# Fitting a helical minibinder to the strands of 5-hydroxyisourate hydrolase

A protein surface built from strands and loops poses a mixed chemical problem. At this site on 5-hydroxyisourate hydrolase from Paenibacillaceae, greasy leucines lie beside glycines, serines and exposed backbone. A binder has to cover the nonpolar parts without stranding polar groups that would otherwise bond to water.

The starting binder has 69 residues. All structures here are computed, and every verdict on binding is a prediction from scoring a modelled interface, not a measurement.

Target sequence: MSGRLTTHVLDLSRGIPATGLTLQLWKLTDGISKLLCEEVTNNDGRLNAPLLEGREMEAGCYELLFMVGDYYRRADAKASADTQREMSFFLEQIPIRFHIESSMQHYHVPLLVAPGGYSTYRGS

Starting binder: HRPYTREELRREARRVYREIVRVARRNPRNAGLLEFARAIYDRFDYEPRKLQELFLEGLRNILRRLEAQ

The two are predicted to dock like this:
């Protein structure tokens, strides 16, 4: 039975799922980075399908890259429709590098994020 | 002003989490927010104090969302 790779993003600053947050999955092999996919979180702060499943589940070194600056910049633009925003955030992108040891295991890598900090862990 | 102690933060997080559970159980559509609250609460004691402050604010924001429904 094949494992899966999943994620889930919570916006701590608003107490809601982070909807419409862009993230990328990369595989890293001997100094070469390969983009595997780019996805956008749904209304639940999840993806509609696992990032990896079936034959795509391979052991190796991976990196999730969360585009949190774009997410928060979009939120600010809505709140300040009359003000053009070009600001940078303390956290623009959050890379989470991790190792998949077994293609048969489930890996859940959630992100709890605010503009000033974040937490990640291997979830259930 | 002084920062909240970890014990003060834990006490508040427990209070807010219990209220989230009480309010959220009334409507199955709140399952997602309850799941987030549980994730925050389950991790609370493992994080440094500064991140615990962000976690508590996250719990308070979740509760405010639930109460506004």
């Amino acid at each position: 039975m094949s494992g899966r790779l999943t994620t889930h993003v919570l916006d701590l600053s608003r107490g809601i799922p982070a909807t419409g947050l862009t993230l990328q999955l990369w595989k890293l092999t001997d100094g070469i980075s390969k983009l595997l996919c780019e996805e956008v979180t749904n209304n639940d702060g999840r993806l509609n399908a696992p990032l990896l499943e079936g034959r795509e589940m391979e052991a190796g070194c991976y990196e999730l890259l969360f585009m949190v600056g774009d997410y928060y910049r979009r939120a600010d633009a809505k709140a300040s429709a009359d003000t053009q925003r070009e600001m940078s955030f303390f956290l623009e992108q959050i890379p989470i590098r991790f190792h998949i040891e077994s293609s048969m295991q489930h890996y859940h890598v959630p992100l709890l994020v605010a503009p000033g900090g974040y937490s990640t862990y291997r979830g259930s | 002003h002084r920062p909240y102690t970890r014990e003060e933060l834990r006490r508040e997080a427990r209070r807010v989490y219990r209220e989230i559970v009480r309010v959220a159980r009334r409507n199955p559509r709140n399952a997602g927010l309850l799941e987030f609250a549980r994730a925050i609460y389950d991790r609370f004691d493992y994080e440094p104090r500064k991140l615990q402050e962000l976690f508590l604010e996250g719990l308070r924001n979740i509760l405010r969302r639930l109460e506004a429904q």

The binder meets the target with its second and third helices and the loop between them. Every mutation is in the binder, and each variant is built from, and compared with, the best design so far.

## Helix 3 and the target's Leu12

Asn61Glu, in helix 3, scores below the starting design. Asn61 hydrogen-bonds to the backbone of the target's Leu12 and Ser13 and rests against its Arg14, while glutamate keeps only the Arg14 contact. An amide can donate hydrogen bonds and a carboxylate cannot, which probably explains the loss. Asn61 stays.

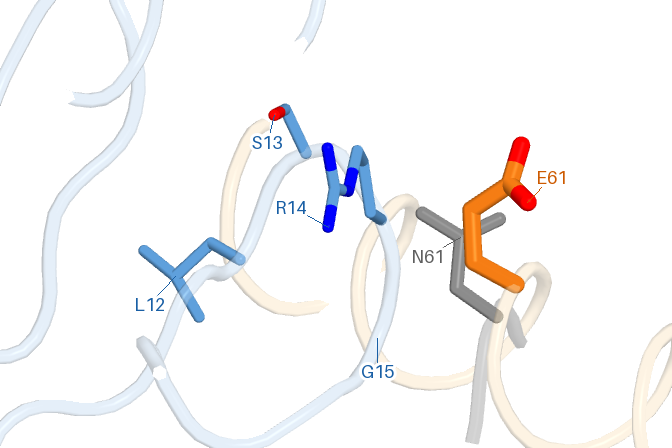
Asn61Glu, with the old side chain in gray, the new one in orange and the target's Leu12, Ser13, Arg14 and Gly15 in blue. Throughout, dashed lines are the polar contacts of just the one model drawn; the text follows the consensus of the predictions, so the two can differ.

Phe55Leu, on the same helix, is predicted to stabilize the complex. The phenylalanine touches the target's Leu12, Leu112 and Ser119, whereas leucine reaches only Leu12. Elsewhere, the binder's Arg43 gains a hydrogen bond to the backbone of target Thr120, and its Ile40 loses touch with target Leu10. A smaller nonpolar side chain may let the helices settle differently. Leu55 is carried forward.

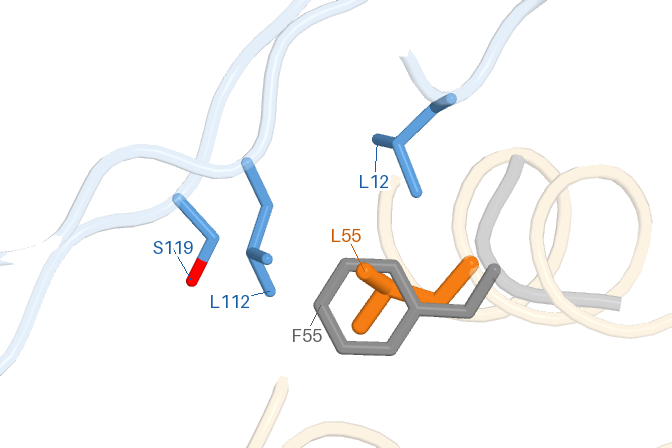
Phe55Leu beside the target's Leu12, Leu112 and Ser119.

## Helix 1 and the face of helix 2

Glu7Ala, in helix 1, scores about level with the best design so far. Neither side chain makes lasting contact with the target, and a new contact between the binder's Leu51 and target Gly117 brings no evident benefit. The mutation is not kept.

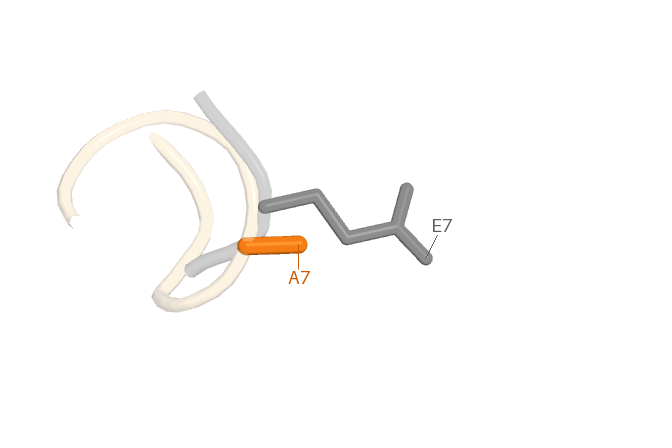
Glu7Ala, with no target residue near enough to be drawn.

Phe36Ala, in helix 2, leaves the prediction essentially unchanged. The ring lies across the target's His8, Val9, Leu10 and Leu112, and alanine retains only Leu10. The binder's Leu55 picks up target Leu112, which may compensate, or the ring may contribute less than its size suggests. Phe36 remains.

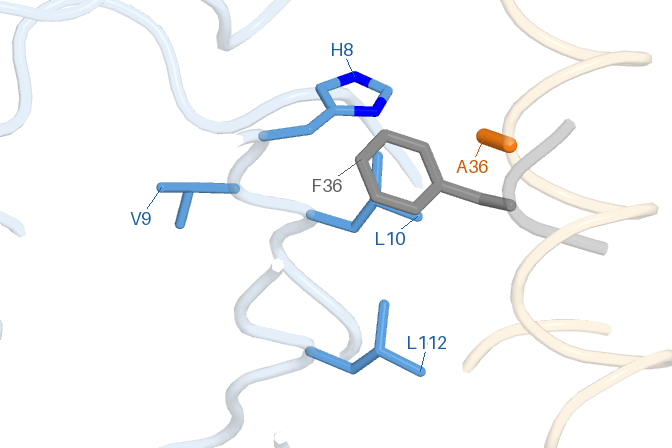
Phe36Ala with the target's His8, Val9, Leu10 and Leu112.

Phe36Tyr is disfavored by the calculation. Tyrosine hydrogen-bonds to the target's His8 and the backbone of its Asp44, and trades contacts with target Val9 and Leu112 for Ile16 and Pro17. New hydrogen bonds are not automatically a gain: these may fail to repay the cost of taking the hydroxyl out of water. The variant is dropped.

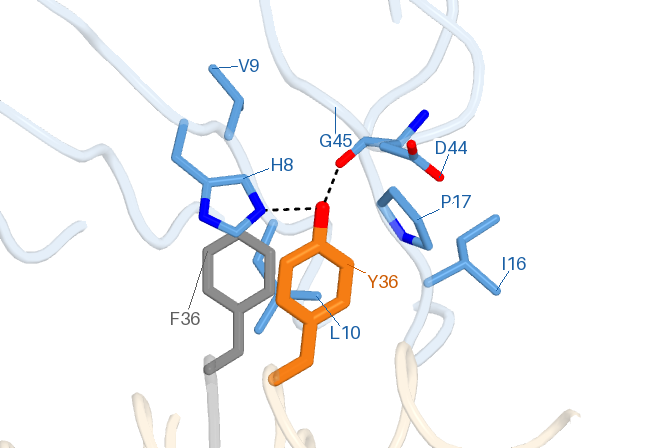
Phe36Tyr among target residues including His8, Leu10, Ile16, Pro17 and Asp44.

Leu33Phe and Arg43Trp, made together in helix 2, score far below the best design so far. Leu33 only grazes the target, while Phe33 sits against target Pro17. Tryptophan keeps Arg43's contact with target Tyr121 but loses its hydrogen bonds to Ser119 and the Thr120 backbone. The binder's Glu35 gains a bond to target His8. The lost bonds are a plausible cause, but the two mutations cannot be judged separately, and neither is kept.

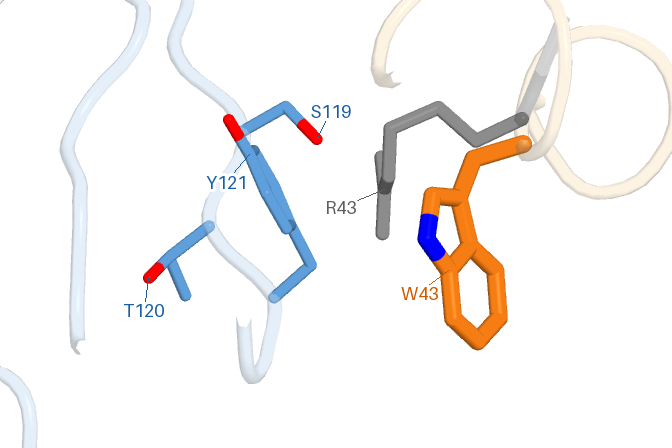
Arg43Trp next to the target's Ser119, Thr120 and Tyr121.

## Along the target's Gly117 to Tyr121

Leu51Ile, early in helix 3, makes the design more likely to bind, by the model. Leucine presses on the target's Tyr118 and Ser119, and isoleucine merely brushes them. Isoleucine branches closer to the backbone and so fills space differently, but the contacts alone do not explain the gain. Ile51 joins Leu55 in the best design so far.

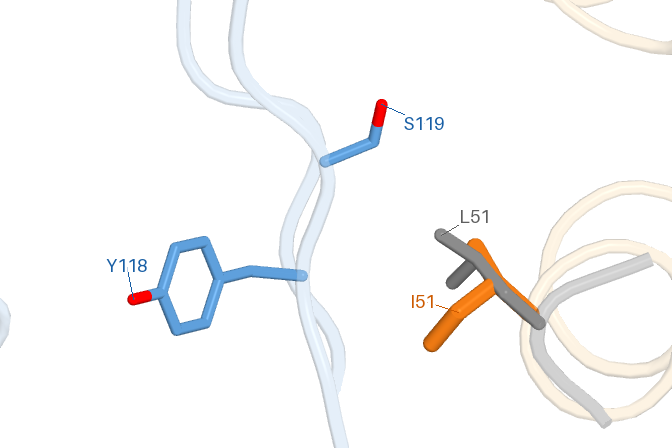
Leu51Ile by the target's Tyr118 and Ser119.

Leu54Phe, one helical turn along, is predicted to destabilize the complex greatly. Leucine touches target Gly117, and the ring extends this to Leu12, Ala114 and Tyr118. Packing increases elsewhere too, yet the binder's Arg43 and Glu47 both lose their hydrogen bonds to target Ser119, and Arg43 also lets go of the target's Thr120 backbone. The added bulk seems to push these polar partners out of register. Leu54 stays.

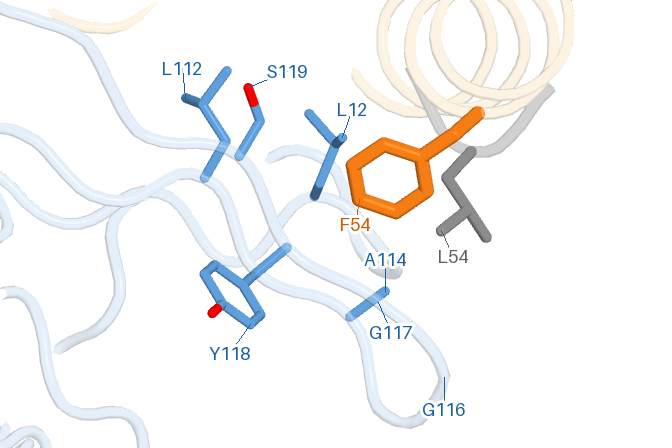
Leu54Phe amid target residues including Leu12, Ala114, Gly117 and Tyr118.

Arg43Val is neither favored nor disfavored by the calculation. Valine gives up the hydrogen bonds to the target's Ser119 and Thr120 but still leans on its Tyr121. Those bonds therefore look dispensable when a compact nonpolar group meets the tyrosine. With no gain, Arg43 is retained.

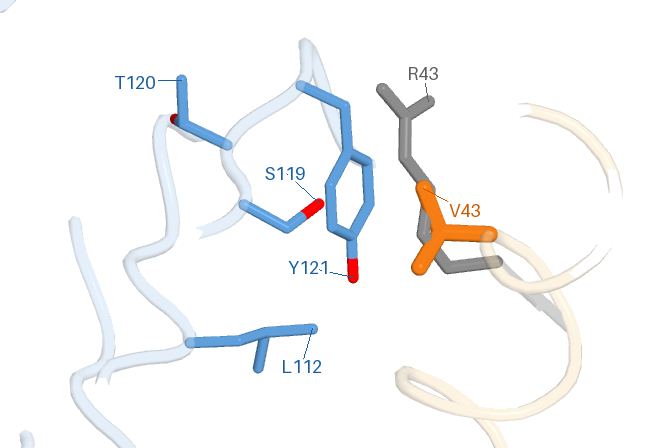
Arg43Val with the target's Leu112, Ser119, Thr120 and Tyr121.

## The connecting loop and its flanking helices

Phe36Tyr combined with Glu47Ser is far inferior by the score. Tyrosine again bonds to the backbone of target Asp44 and loses target Val9. In the binder's loop, the short serine gives up Glu47's hydrogen bond to target Ser119 and finds no stable replacement. Tyrosine alone carries a smaller penalty in an earlier design, so the loop mutation may add to the damage, though it is not tested by itself. Both are discarded.

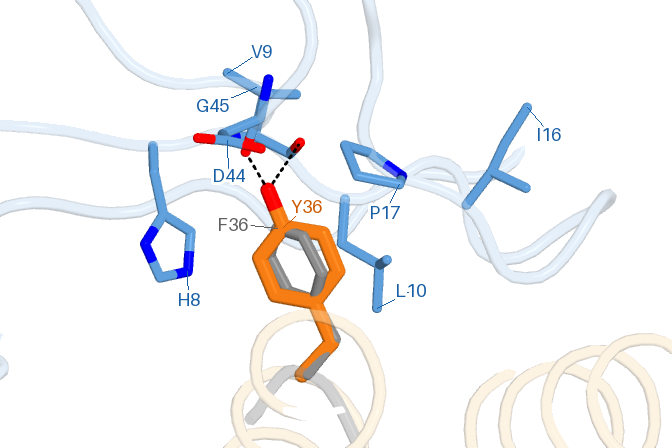
Phe36Tyr near target residues including His8, Val9, Leu10, Pro17 and Asp44.

With Ile51Trp and Ile62Leu, both in helix 3, the design is much less likely to bind, by the model. Where Ile51 makes only light contact, tryptophan lies against the target's Leu12, Gly117 and Tyr118. Leu62 keeps target Gly15 and adds Leu10. Meanwhile, the binder loses the bond from Arg43 to target Thr120, the bond from Glu47 to target Ser119, and Leu54's contact with target Gly117. This resembles the pattern seen with Leu54Phe and suggests crowding, although neither mutation is isolated. The pair is dropped.

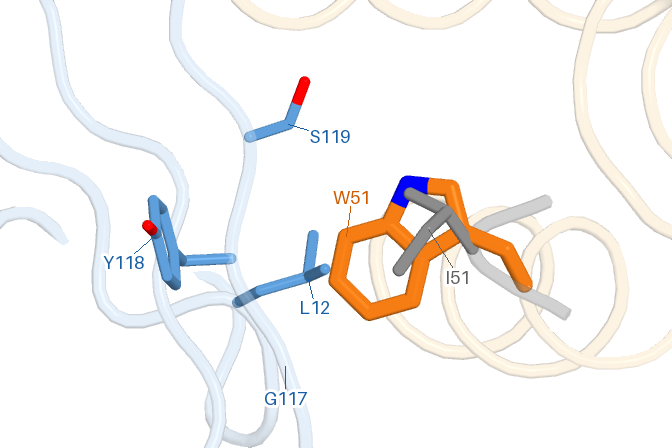
Ile51Trp with the target's Leu12, Gly117, Tyr118 and Ser119.

## Helix 2, from the target's Tyr121 to its Leu10

Arg43Ser scores far below the best design so far. Like valine, serine lacks arginine's hydrogen bonds, but it also only skims the target's Tyr121 and Leu112. The contrast suggests that this position needs enough hydrocarbon to cover the tyrosine, so Arg43 stays.

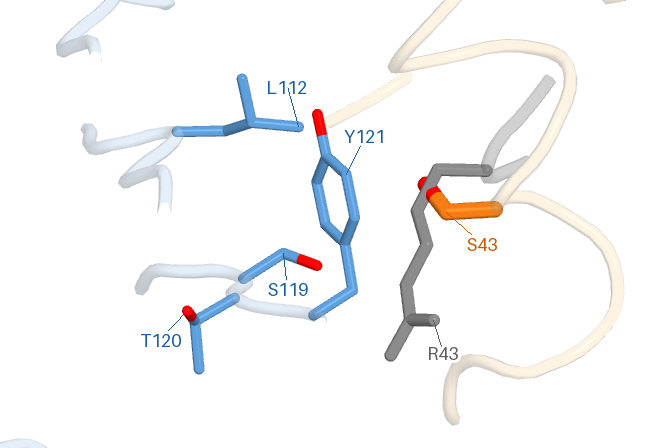
Arg43Ser facing the target's Leu112, Ser119, Thr120 and Tyr121.

Phe36Asp makes little difference to the score. Of the ring's contacts with the target's His8, Val9, Leu10 and Pro17, only Leu10 survives, and the binder's Leu55 gains target Leu112, as it does with alanine here. Even a charged side chain appears tolerable when it is small. The mutation is not adopted.

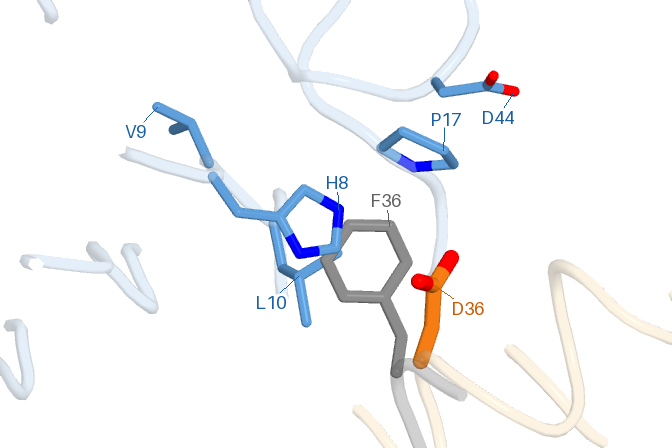
Phe36Asp with the target's His8, Val9, Leu10, Pro17 and Asp44.

Arg43Phe is inferior by the score. The ring keeps contact with target Tyr121 and forfeits the bonds to Ser119 and Thr120. Valine does the same without penalty, so shape may be the difference, with a broad, rigid ring fitting less easily than a compact or flexible chain. Arg43 again remains.

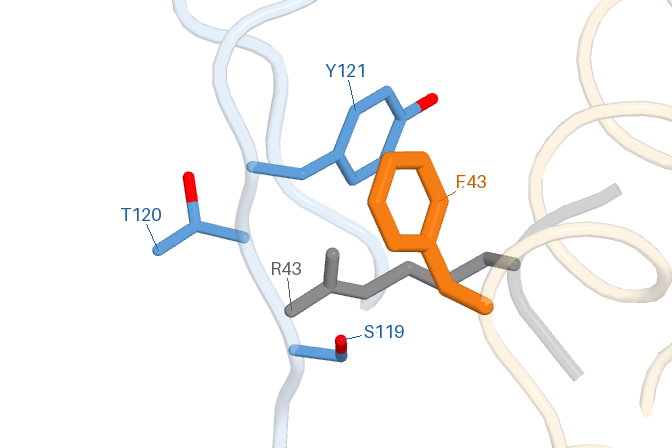
Arg43Phe alongside the target's Ser119, Thr120 and Tyr121.

## Across the three helices

Glu12Arg in helix 1, paired with Phe36Asn in helix 2, is favored by the calculation. The binder's residue 12 has no persistent target contact in either form, and Asn36 keeps only target Leu10 from the ring's wider footprint. The charge reversal could act at long range or within the binder, and a small amide could suit the partly polar surroundings. The contacts do not reveal which mutation matters, and both are carried forward.

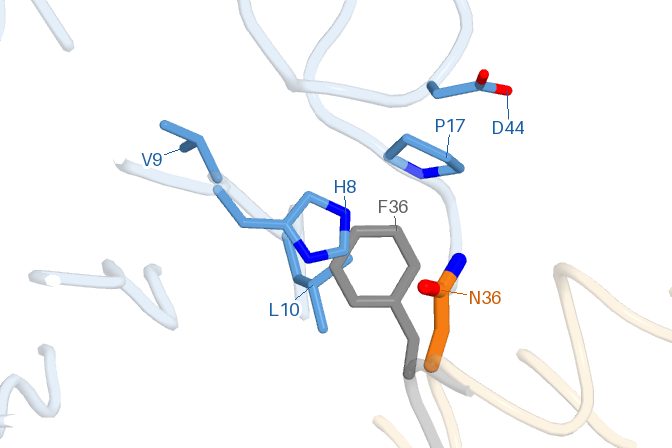
Phe36Asn beside the target's His8, Val9, Leu10, Pro17 and Asp44.

Glu57Tyr, in helix 3, is predicted to destabilize the complex. Glutamate scarcely reaches target Leu12, while tyrosine settles on target Ser13. Contact with the target's Leu12 passes from the binder's Leu55 to its Leu54, and its Glu47 no longer rests against target Ser119. A ring at the rim may disturb the packing farther in. Glu57 stays.

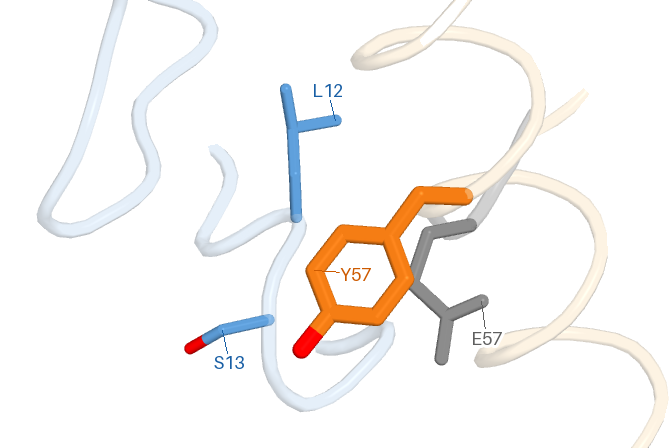
Glu57Tyr next to the target's Leu12 and Ser13.

## The whole interface

The best design overall carries Glu12Arg, Phe36Asn, Leu51Ile and Phe55Leu. It scores far above the starting design, and its interface is predicted with confidence.

Final binder: HRPYTREELRRRARRVYREIVRVARRNPRNAGLLENARAIYDRFDYEPRKIQELLLEGLRNILRRLEAQ

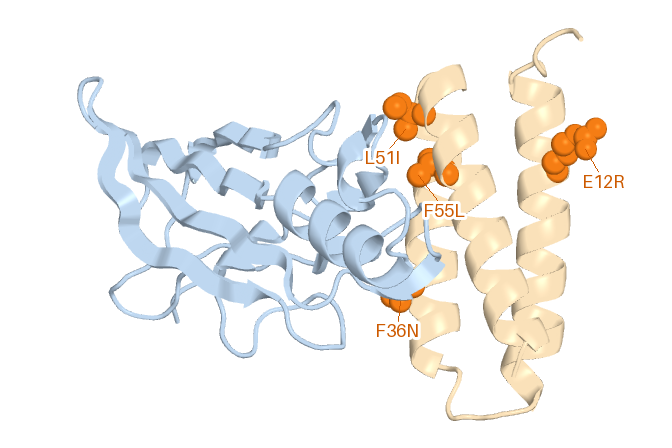
The final complex, with the target in pale blue, the binder in pale orange and the side chains that differ from the start as orange spheres.

For this target, the predictions favor a center of medium-sized aliphatic side chains. The binder's Ile40 and Leu55 cover target Leu12, with Leu55 also reaching target Leu112. Its Leu54 lies over the target's Ala114 and Gly117, and its Ile62 over target Gly15. Isoleucine is preferred to leucine at binder position 51, while position 36 needs only a small side chain against target Leu10.

Around that center, the model favors well-placed polar groups: an amide at binder position 61 for the backbone of the target's Leu12 and Ser13, and probably Glu47 for target Ser119. Binder position 43 should cover target Tyr121, with either valine or an arginine that also bonds to Ser119. The binder's Glu35 forms a salt bridge with target Arg46, and its Arg65 meets the target's Arg14 backbone and Ile16, though no variant tests either.

The calculations argue against a carboxylate at binder position 61, serine or phenylalanine at 43, tyrosine at 36 or 57, and phenylalanine at 54 or 55. On this surface, extra contact from a bulky ring is predicted to be a poor trade when it comes with the loss of hydrogen bonds nearby.